The target is a STAS domain-containing protein from Ignavibacteria.

Target sequence: MSEDFTIISELNNNILVLKTNGYINNTGGEKIAQEFSKHQDSVKKVVIDLEKSNVVNSIGISYLLEIVESLNESGGKLFFTNLDPTIEKTFQIMGIFQFAEKTDSIDSVVG

Starting nanobody (VHH), numbered sequentially along the chain: QVQLQESGGGLVQAGGSLRLSCAASGNTKFILAIGWYRQAPGKEREFVAAIHLGIFTQYADSVKGRFTISRDNAKNTVYLQMNSLKPEDTAVYYCASGFGKYWGQGTQVTVSS

The two are predicted to dock like this:
């Protein structure tokens, strides 16, 4: 059982910031989704800070798409920041940025 | 609200083929994934296949190479082409969207030997 994935959640001006550390696979993706679910009825904007997460797999991405879909259904938006170049290219090729936003920093969203 | 309607189930001999359809209606513009699950009597519902963003597909190991999921963007419909069917594929097949938030009523597939 992997114990390496961690997540720090912060609520700033009704914007949820999720700072992940580790591999966004089945375990990591599930932990991100669980953390989001605690707040999903009360926030419209979520920022996922990927500075410490430089590897994803398809199952992890499926969990991220679940969050994108939930936010878009409620009129909200998911933002990604500090993306590893390989992850950014993968998300671009998949078309994820048609449904979620890339941002330069957490402060660009939180203010 | 999203409504899903499955069709295309039936009785088929082992080795045969069926194509299932899942028609989505309602507020579907935010739906990024549609998938197929199945449930045999006395068993838990299990994942079969999903299509994400209209192009990225996933399959359970038990159906890889035999089943193909696809989407017709113009008709808002997802298909499951099932080839080389086996008796163990016998189940009620459900389509789902919203990562399990919306489910169809199911369509029976029965594969006889």
């Amino acid at each position: 059982m992997s114990e390496d994935f961690t997540i720090i959640s912060e609520l700033n001006n009704n914007i949820l910031v999720l700072k992940t550390n580790g591999y966004i696979n089945n375990t990591g993706g599930e932990k991100i989704a669980q953390e989001f679910s605690k707040h999903q009825d009360s926030v419209k904007k979520v920022v996922i800070d990927l500075e410490k997460s430089n590897v994803v797999n398809s199952i992890g991405i499926s969990y991220l798409l679940e969050i994108v879909e939930s936010l878009n259904e409620s009129g909200g938006k998911l933002f990604f920041t500090n993306l590893d170049p390989t992850i950014e290219k993968t998300f671009q090729i998949m078309g994820i940025f048609q449904f979620a936003e890339k941002t330069d920093s957490i402060d660009s969203v939180v203010g | 609200q999203v409504q899903l309607q499955e069709s295309g189930g039936g009785l088929v001999q082992a080795g045969g083929s069926l194509r299932l359809s899942c028609a989505a209606s309602g507020n579907t513009k935010f739906i990024l994934a549609i998938g197929w699950y199945r449930q045999a009597p006395g068993k838990e519902r299990e994942f079969v296949a999903a299509i994400h963003l209209g192009i990225f597909t996933q399959y359970a190991d038990s159906v890889k190479g035999r089943f193909t999921i696809s989407r017709d963007n113009a008709k808002n419909t997802v298909y499951l082409q099932m080839n080389s069917l086996k008796p163990e594929d016998t189940a009620v097949y459900y389509c789902a969207s919203g990562f399990g938030k919306y489910w169809g009523q199911g369509t029976q597939v029965t594969v006889s030997s």

All structures and binding outcomes here were predicted by computation, not measured.

It seemed that H52L, placed in CDR2 of the starting binder, was favorable to predicted binding. Histidine and leucine both rested against target L65, and elsewhere binder F56 lost its contact with target S58. The gain probably came from a better chemical match, since a nonpolar side chain suits a leucine neighbor better than a polar ring does. This design became the reference, the best so far and the basis for further mutations.

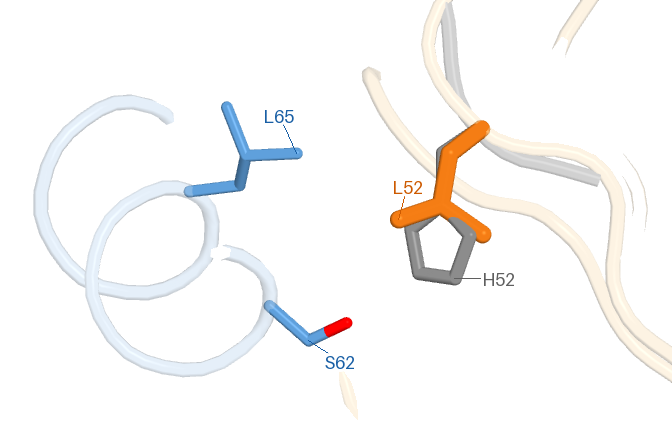
H52L beside target S62 and L65, with the old side chain in gray, the new one in orange and target residues in blue. Dashes in these pictures mark polar contacts in a single prediction; the description keeps to bonds found in a majority of the models.

With F99L in CDR3, the binder was predicted to grip the target far worse. Binder F99 had lain against target L65, E66 and E69. Leucine instead met F36, E66 and I67 and made a backbone hydrogen bond to E66, while binder L32, A33 and Q58 also picked up contacts. These changes did not explain so large a loss, and the reference kept F99.

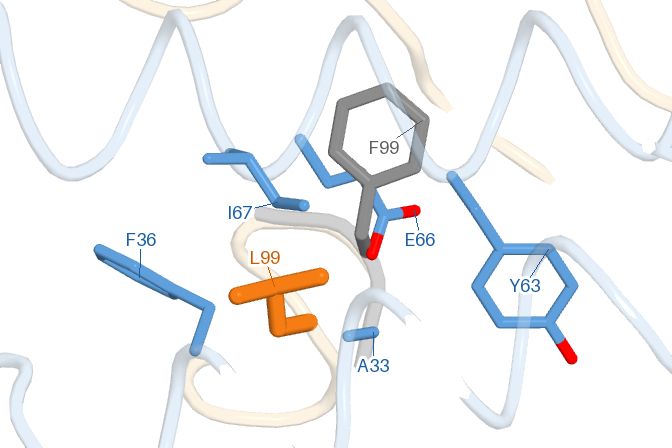
F99L near target F36, E66 and I67, with the old binder laid onto the new pose.

Per the model, Q58F in CDR2 with G98A and K101S in CDR3 probably lowered affinity greatly. In the reference, binder Q58 grazed target S58 and S62, the G98 backbone hydrogen-bonded to target E69, and K101 formed a salt bridge with target E73. The variant could not be placed reliably on the target. Serine cannot supply lysine's positive charge, but the blame could not be assigned to any one mutation, and all were dropped.

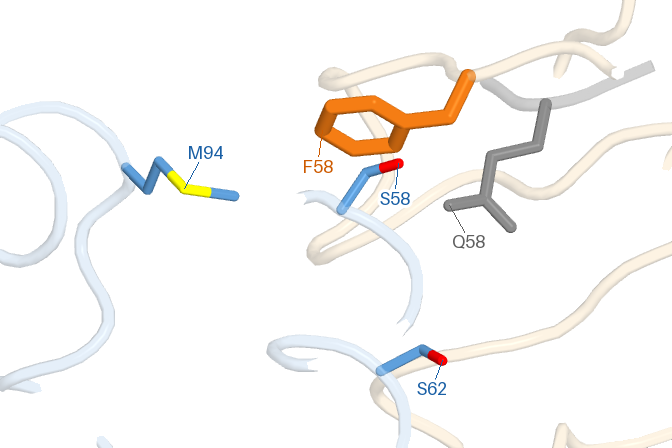
Q58F with target S58, S62 and M94.

In the A33V variant, the binder's computed hold on the target was essentially unchanged. Alanine at this CDR1 position only brushed target E69, whereas valine reached L65 and E66 and hydrogen-bonded to E69 through its backbone. Binder Q58 and F99 gained contacts too, but F99 let go of target L65 and E69. Gains and losses may have canceled, and the reference kept alanine.

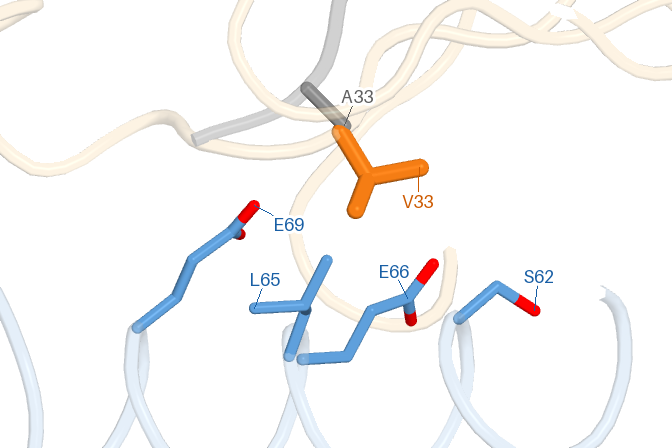
A33V with target S62, L65, E66 and E69.

F30S in CDR1 probably impaired binding, according to the prediction. The phenylalanine ring had covered target N72 and E73, while serine made only a glancing contact with E69. A broad ring can pack against the carbon portions of polar side chains, and serine was presumably too small to replace it. F30 stayed.

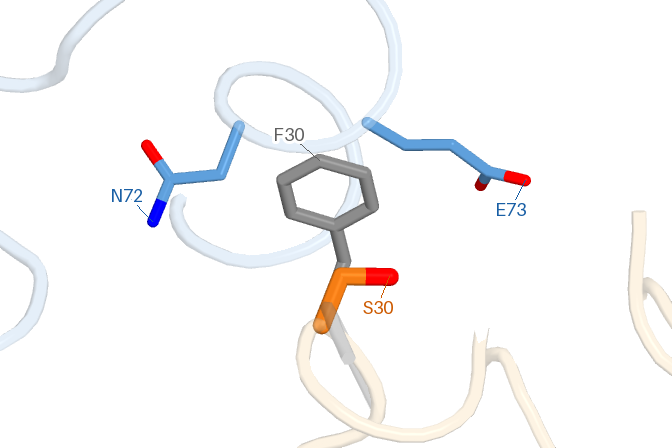
F30S with target N72 and E73.

Consider F56Y and Q58A in CDR2, combined with F99L in CDR3. Together they helped predicted binding, and this design became the reference. Y56 lay against target M94 as phenylalanine had. A58 settled onto target S58 and I59, where glutamine had only skimmed S58 and S62. L99 again met target F36, E66 and I67, with a backbone hydrogen bond to E66.

The binder also shifted on the target, bringing its I31 against target E69, its L32 against L65 and its framework F47 against I59. F99L had been very damaging alone, so its effect evidently depended on its companions. Perhaps the smaller residue at binder position 58 allowed a seating that suited leucine, but no design tested that separately.

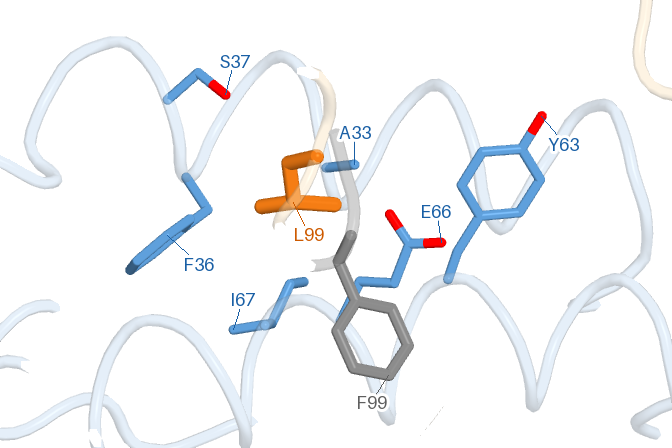
F99L near target A33, F36, Y63, E66 and I67, with the old binder laid onto the new pose.

A33V, placed in this new reference, appeared favorable to modelled binding. Alanine had been just within reach of target S62, L65, E66 and E69. Valine packed against S62, L65 and E66 and made a backbone hydrogen bond to E69, and the backbone of binder G98 gained a bond to target E66. The same mutation had been neutral earlier, which suggested that in the shifted pose valine could fill space without costing a neighbor its contacts. It was carried forward into the reference.

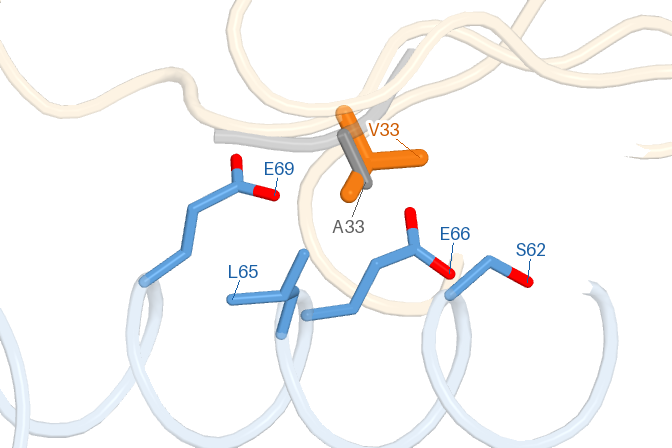
A33V among target S62, L65, E66 and E69.

With I31V in CDR1, the binder was expected to grip the target about as well as before. Both side chains made only light contact with target E69. Valine keeps isoleucine's branched, nonpolar character, and the missing carbon apparently mattered little. The reference retained I31.

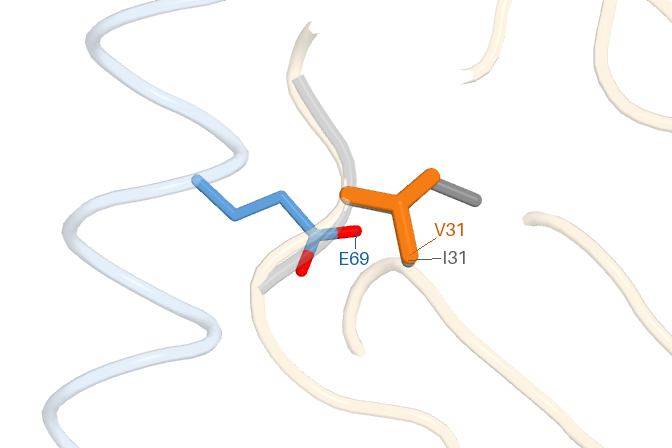
I31V beside target E69.

Per the model, I31R probably did not alter affinity appreciably. Where isoleucine had grazed target E69, arginine lay along it and formed salt bridges with E69 and E73. However, binder F30 came away from target N72 and E73, and V33 lost its backbone bond to E69. The new charge pairs seemed merely to replace existing interactions, and the mutation was not adopted.

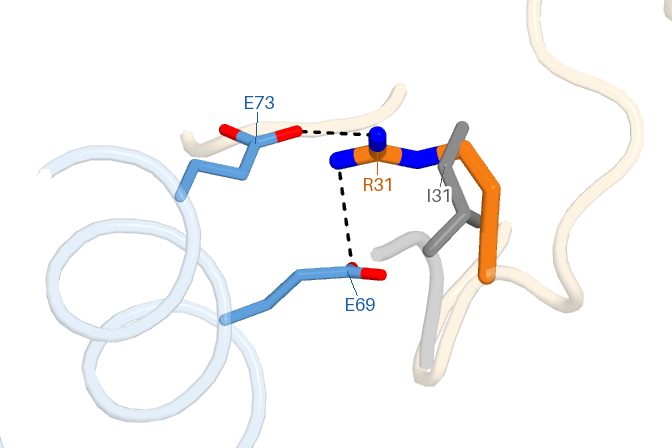
I31R with target E69 and E73.

In the variant carrying F30Y and I31F in CDR1 and S97F in CDR3, the predicted hold was much weaker. Y30 gave up the packing on target N72 and E73, and F97 found no stable partner in place of serine's hydrogen bond to target E69. Binder V33, G98 and Y102 lost their hydrogen bonds as well. F31 did rest on target E69, and binder Y37 bonded to E66. The added bulk may collectively have disrupted the polar contacts, and the set was discarded.

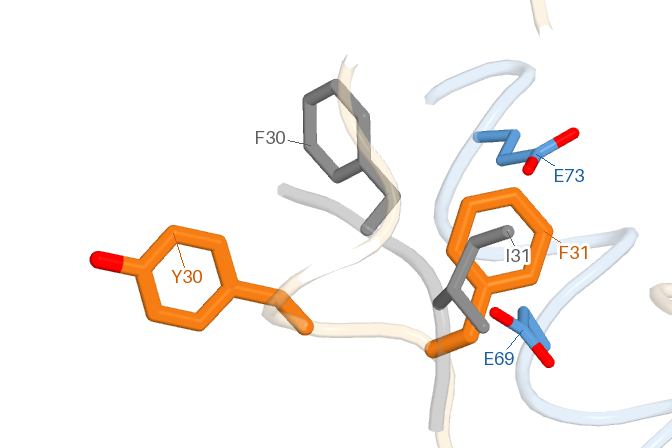
F30Y and I31F near target E69 and E73, with the old binder laid onto the new pose.

L32F in CDR1 with L52H and Y59M in CDR2 probably impaired binding severely, as modelled. In the reference, L32 sat against target V68, E69 and F99, L52 sat against target I61, S62 and L65, and Y59 scarcely reached target I59. No dependable binding arrangement emerged for the variant. Restoring histidine undid an earlier gain, though its share of this loss could not be isolated. The reference stood.

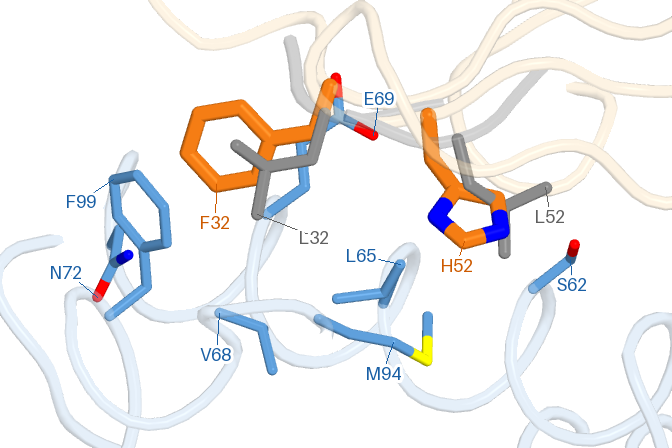
L52H and L32F with target S62, L65, V68, E69 and F99.

It seemed that L52K, placed in the reference, was highly unfavorable to predicted binding. Lysine kept leucine's contacts with target I61, S62 and L65, added S58 and M94, and hydrogen-bonded to S58 and S62. The likely problem was burying a charge beside nonpolar residues, where hydrogen bonds may not repay the cost of shedding water. Leucine, which had now outperformed both histidine and lysine, was kept.

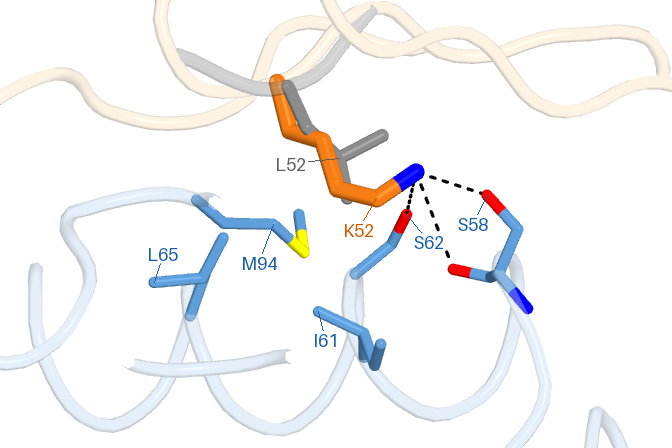
L52K among target S58, I61, S62, L65 and M94.

With L32H, A50Y and K101R, one in each CDR, the binder was computed to grip the target far worse. L32 had engaged target V68, E69 and F99, A50 had lightly touched target S62, and K101 had paired with target E73. The variant's placement was too uncertain to read new contacts. A polar ring at binder position 32 or crowding at 50 could have contributed, but neither was tested alone. None of the mutations was retained.

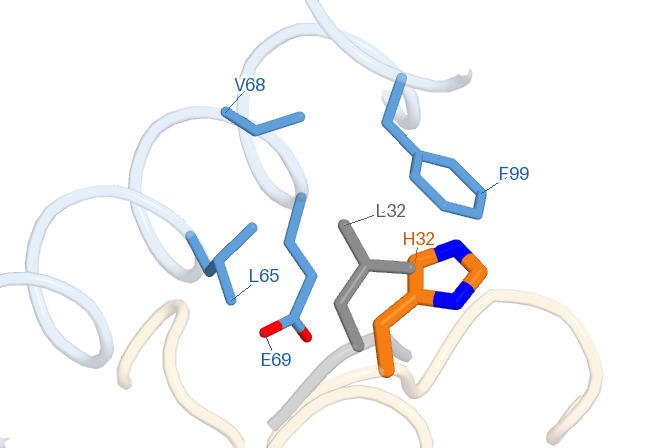
L32H near target L65, V68, E69 and F99, with the variant laid onto the earlier design's pose.

In the S97N variant, the binder's modelled hold was weaker. Asparagine preserved this CDR3 position's hydrogen bond to target E69, but the salt bridge from binder K101 to target E73 disappeared. Accommodating the longer side chain may have nudged the loop out of position. Serine remained in the reference.

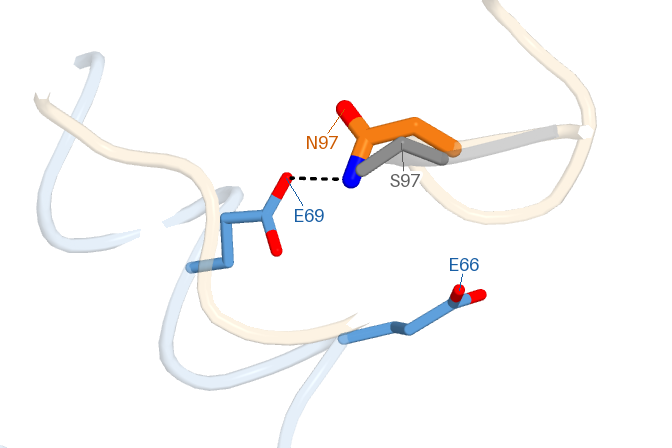
S97N with target E66 and E69.

A50T in CDR2 probably impaired binding, by the prediction. Alanine and threonine each made only marginal contact with target S62, and no other contact changed. The contacts therefore offered no explanation, and the reference kept A50.

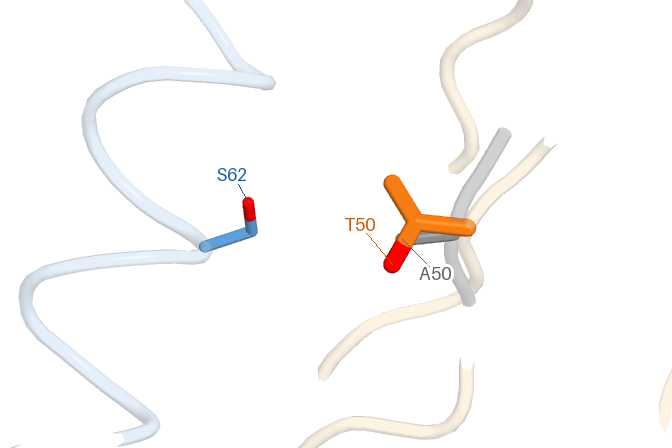
A50T beside target S62.

Consider I31V in CDR1, combined with G98N and L99R in CDR3. The set hurt predicted binding and was not kept. N98 lost glycine's backbone bond to target E66 and only skirted the surface nearby. R99 still packed on and bonded to E66, but traded target F36 and I67 for Y63. V31 remained peripheral, and binder Y56 gained a hydrogen bond to the backbone of target I93. Because I31V had been neutral alone, suspicion fell on the CDR3 pair, without separating the two.

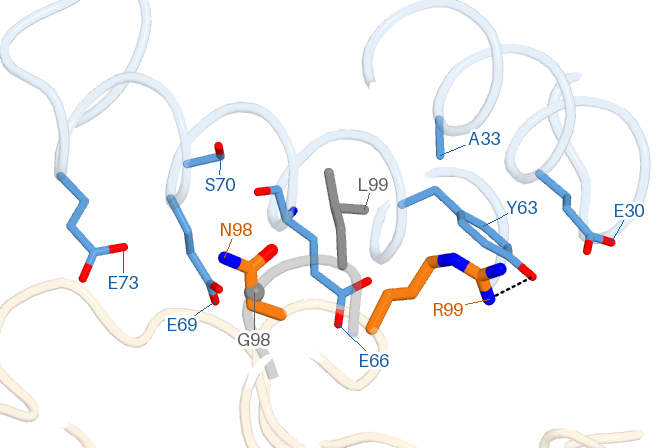
L99R and G98N with target Y63, E66, E69, S70 and E73.

L53F in CDR2 with S97N and Y102H in CDR3 appeared strongly unfavorable to computed binding. F53 kept leucine's contacts with target L65 and F99 but exchanged M94 for I96. N97 still bonded to target E69, yet target E73 lost both its hydrogen bond from binder Y102 and its salt bridge with K101. Binder V33 also left target S62. S97N alone had already cost the salt bridge, so the other mutations probably added to the harm. The reference was unchanged.

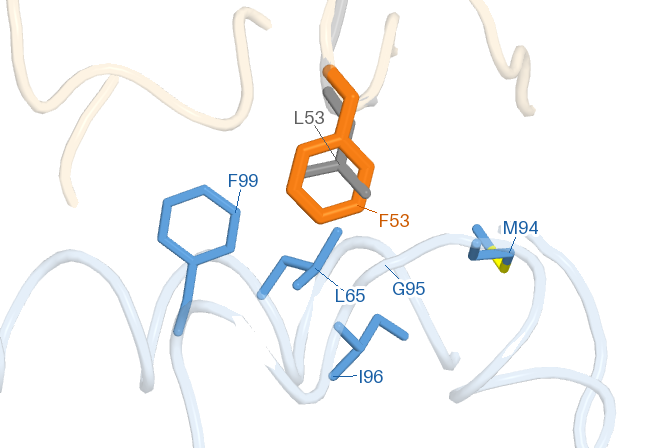
L53F with target L65, M94, I96 and F99.

With F30I in CDR1 and K101V and Y102K in CDR3, the binder was predicted to grip the target far more weakly. The original residues had all converged on target E73, through packing, a salt bridge and a hydrogen bond, respectively. I30 merely brushed target E69, and neither V101 nor K102 held a lasting contact, so a lysine one position along did not recover the charge pair. Target E66 gained a bond from binder Y37 but lost that from G98. Abandoning E73 plausibly drove the loss, and the set was dropped.

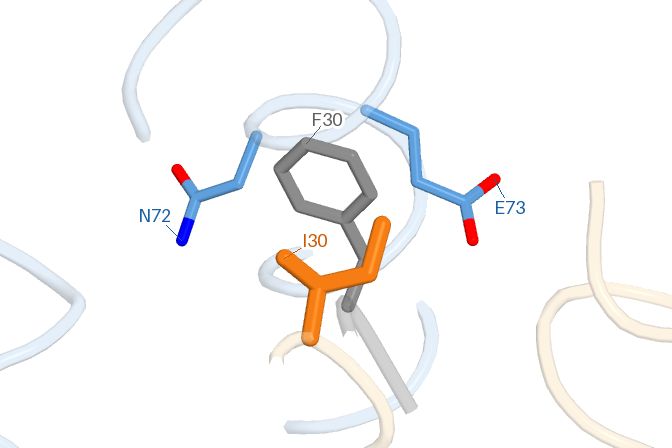
F30I with target N72 and E73.

Per the model, I31A probably lowered affinity greatly. Alanine, like isoleucine, hardly touched target E69, but the salt bridge between binder K101 and target E73 was lost. The direct contacts did not explain the size of the effect. Since valine and arginine had been tolerated, this position may need more bulk than alanine offers to support the surrounding loops. I31 was retained.

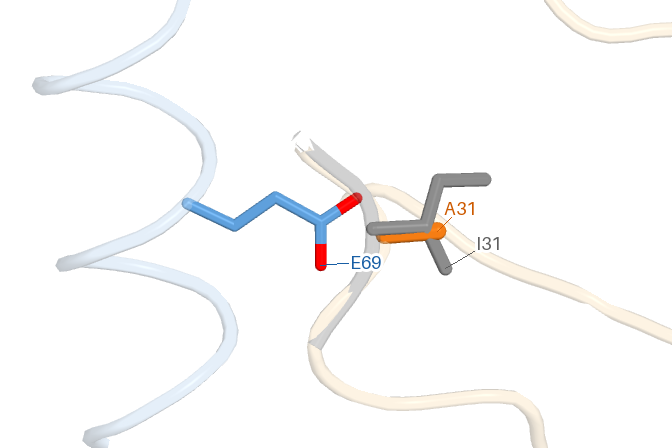
I31A beside target E69.

The best design overall carried A33V, H52L, F56Y, Q58A and F99L. It was predicted to bind far better than the starting nanobody, with a confidently modelled interface.

Final sequence: QVQLQESGGGLVQAGGSLRLSCAASGNTKFILVIGWYRQAPGKEREFVAAILLGIYTAYADSVKGRFTISRDNAKNTVYLQMNSLKPEDTAVYYCASGLGKYWGQGTQVTVSS

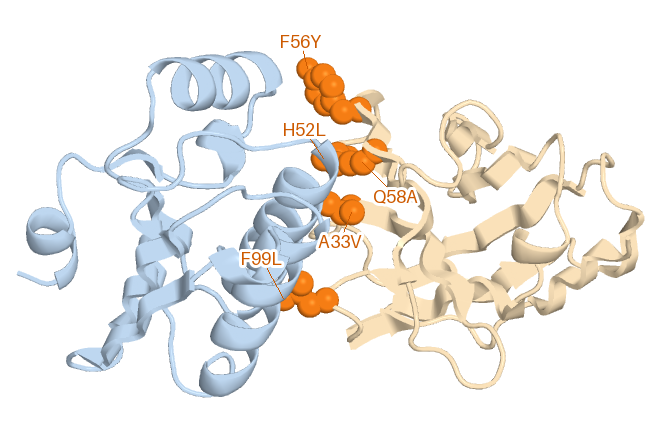
The whole final complex, with the target in pale blue, the binder in pale orange and the side chains that differ from the start as orange spheres.

Against this target, the predictions favored moderately sized nonpolar side chains over the helical surface around target L65. Binder L52 covered target I61, S62 and L65, and V33 filled in beside S62, L65 and E66. Binder L32 and L53 extended the coverage to target V68, M94 and F99. The favored pose came with binder Y56 on target M94, a small A58 on target S58 and I59, and L99 on target F36, E66 and I67. These are best treated as a set, because L99 alone fared badly.

Along the target's acidic stretch of E66, E69 and E73, the predictions favored keeping well-placed partners. These were the backbones of binder V33 and G98, a small hydrogen-bonding S97, and the trio of aromatic F30, positively charged K101 and hydrogen-bonding Y102 around target E73.

The predictions disfavored a polar or charged residue at binder position 52, shrinking F30 to serine or I31 to alanine, and enlarging A50 or S97. They also gave no reward for extra contacts as such, especially when those came with a charge among nonpolar neighbors or displaced interactions already in place.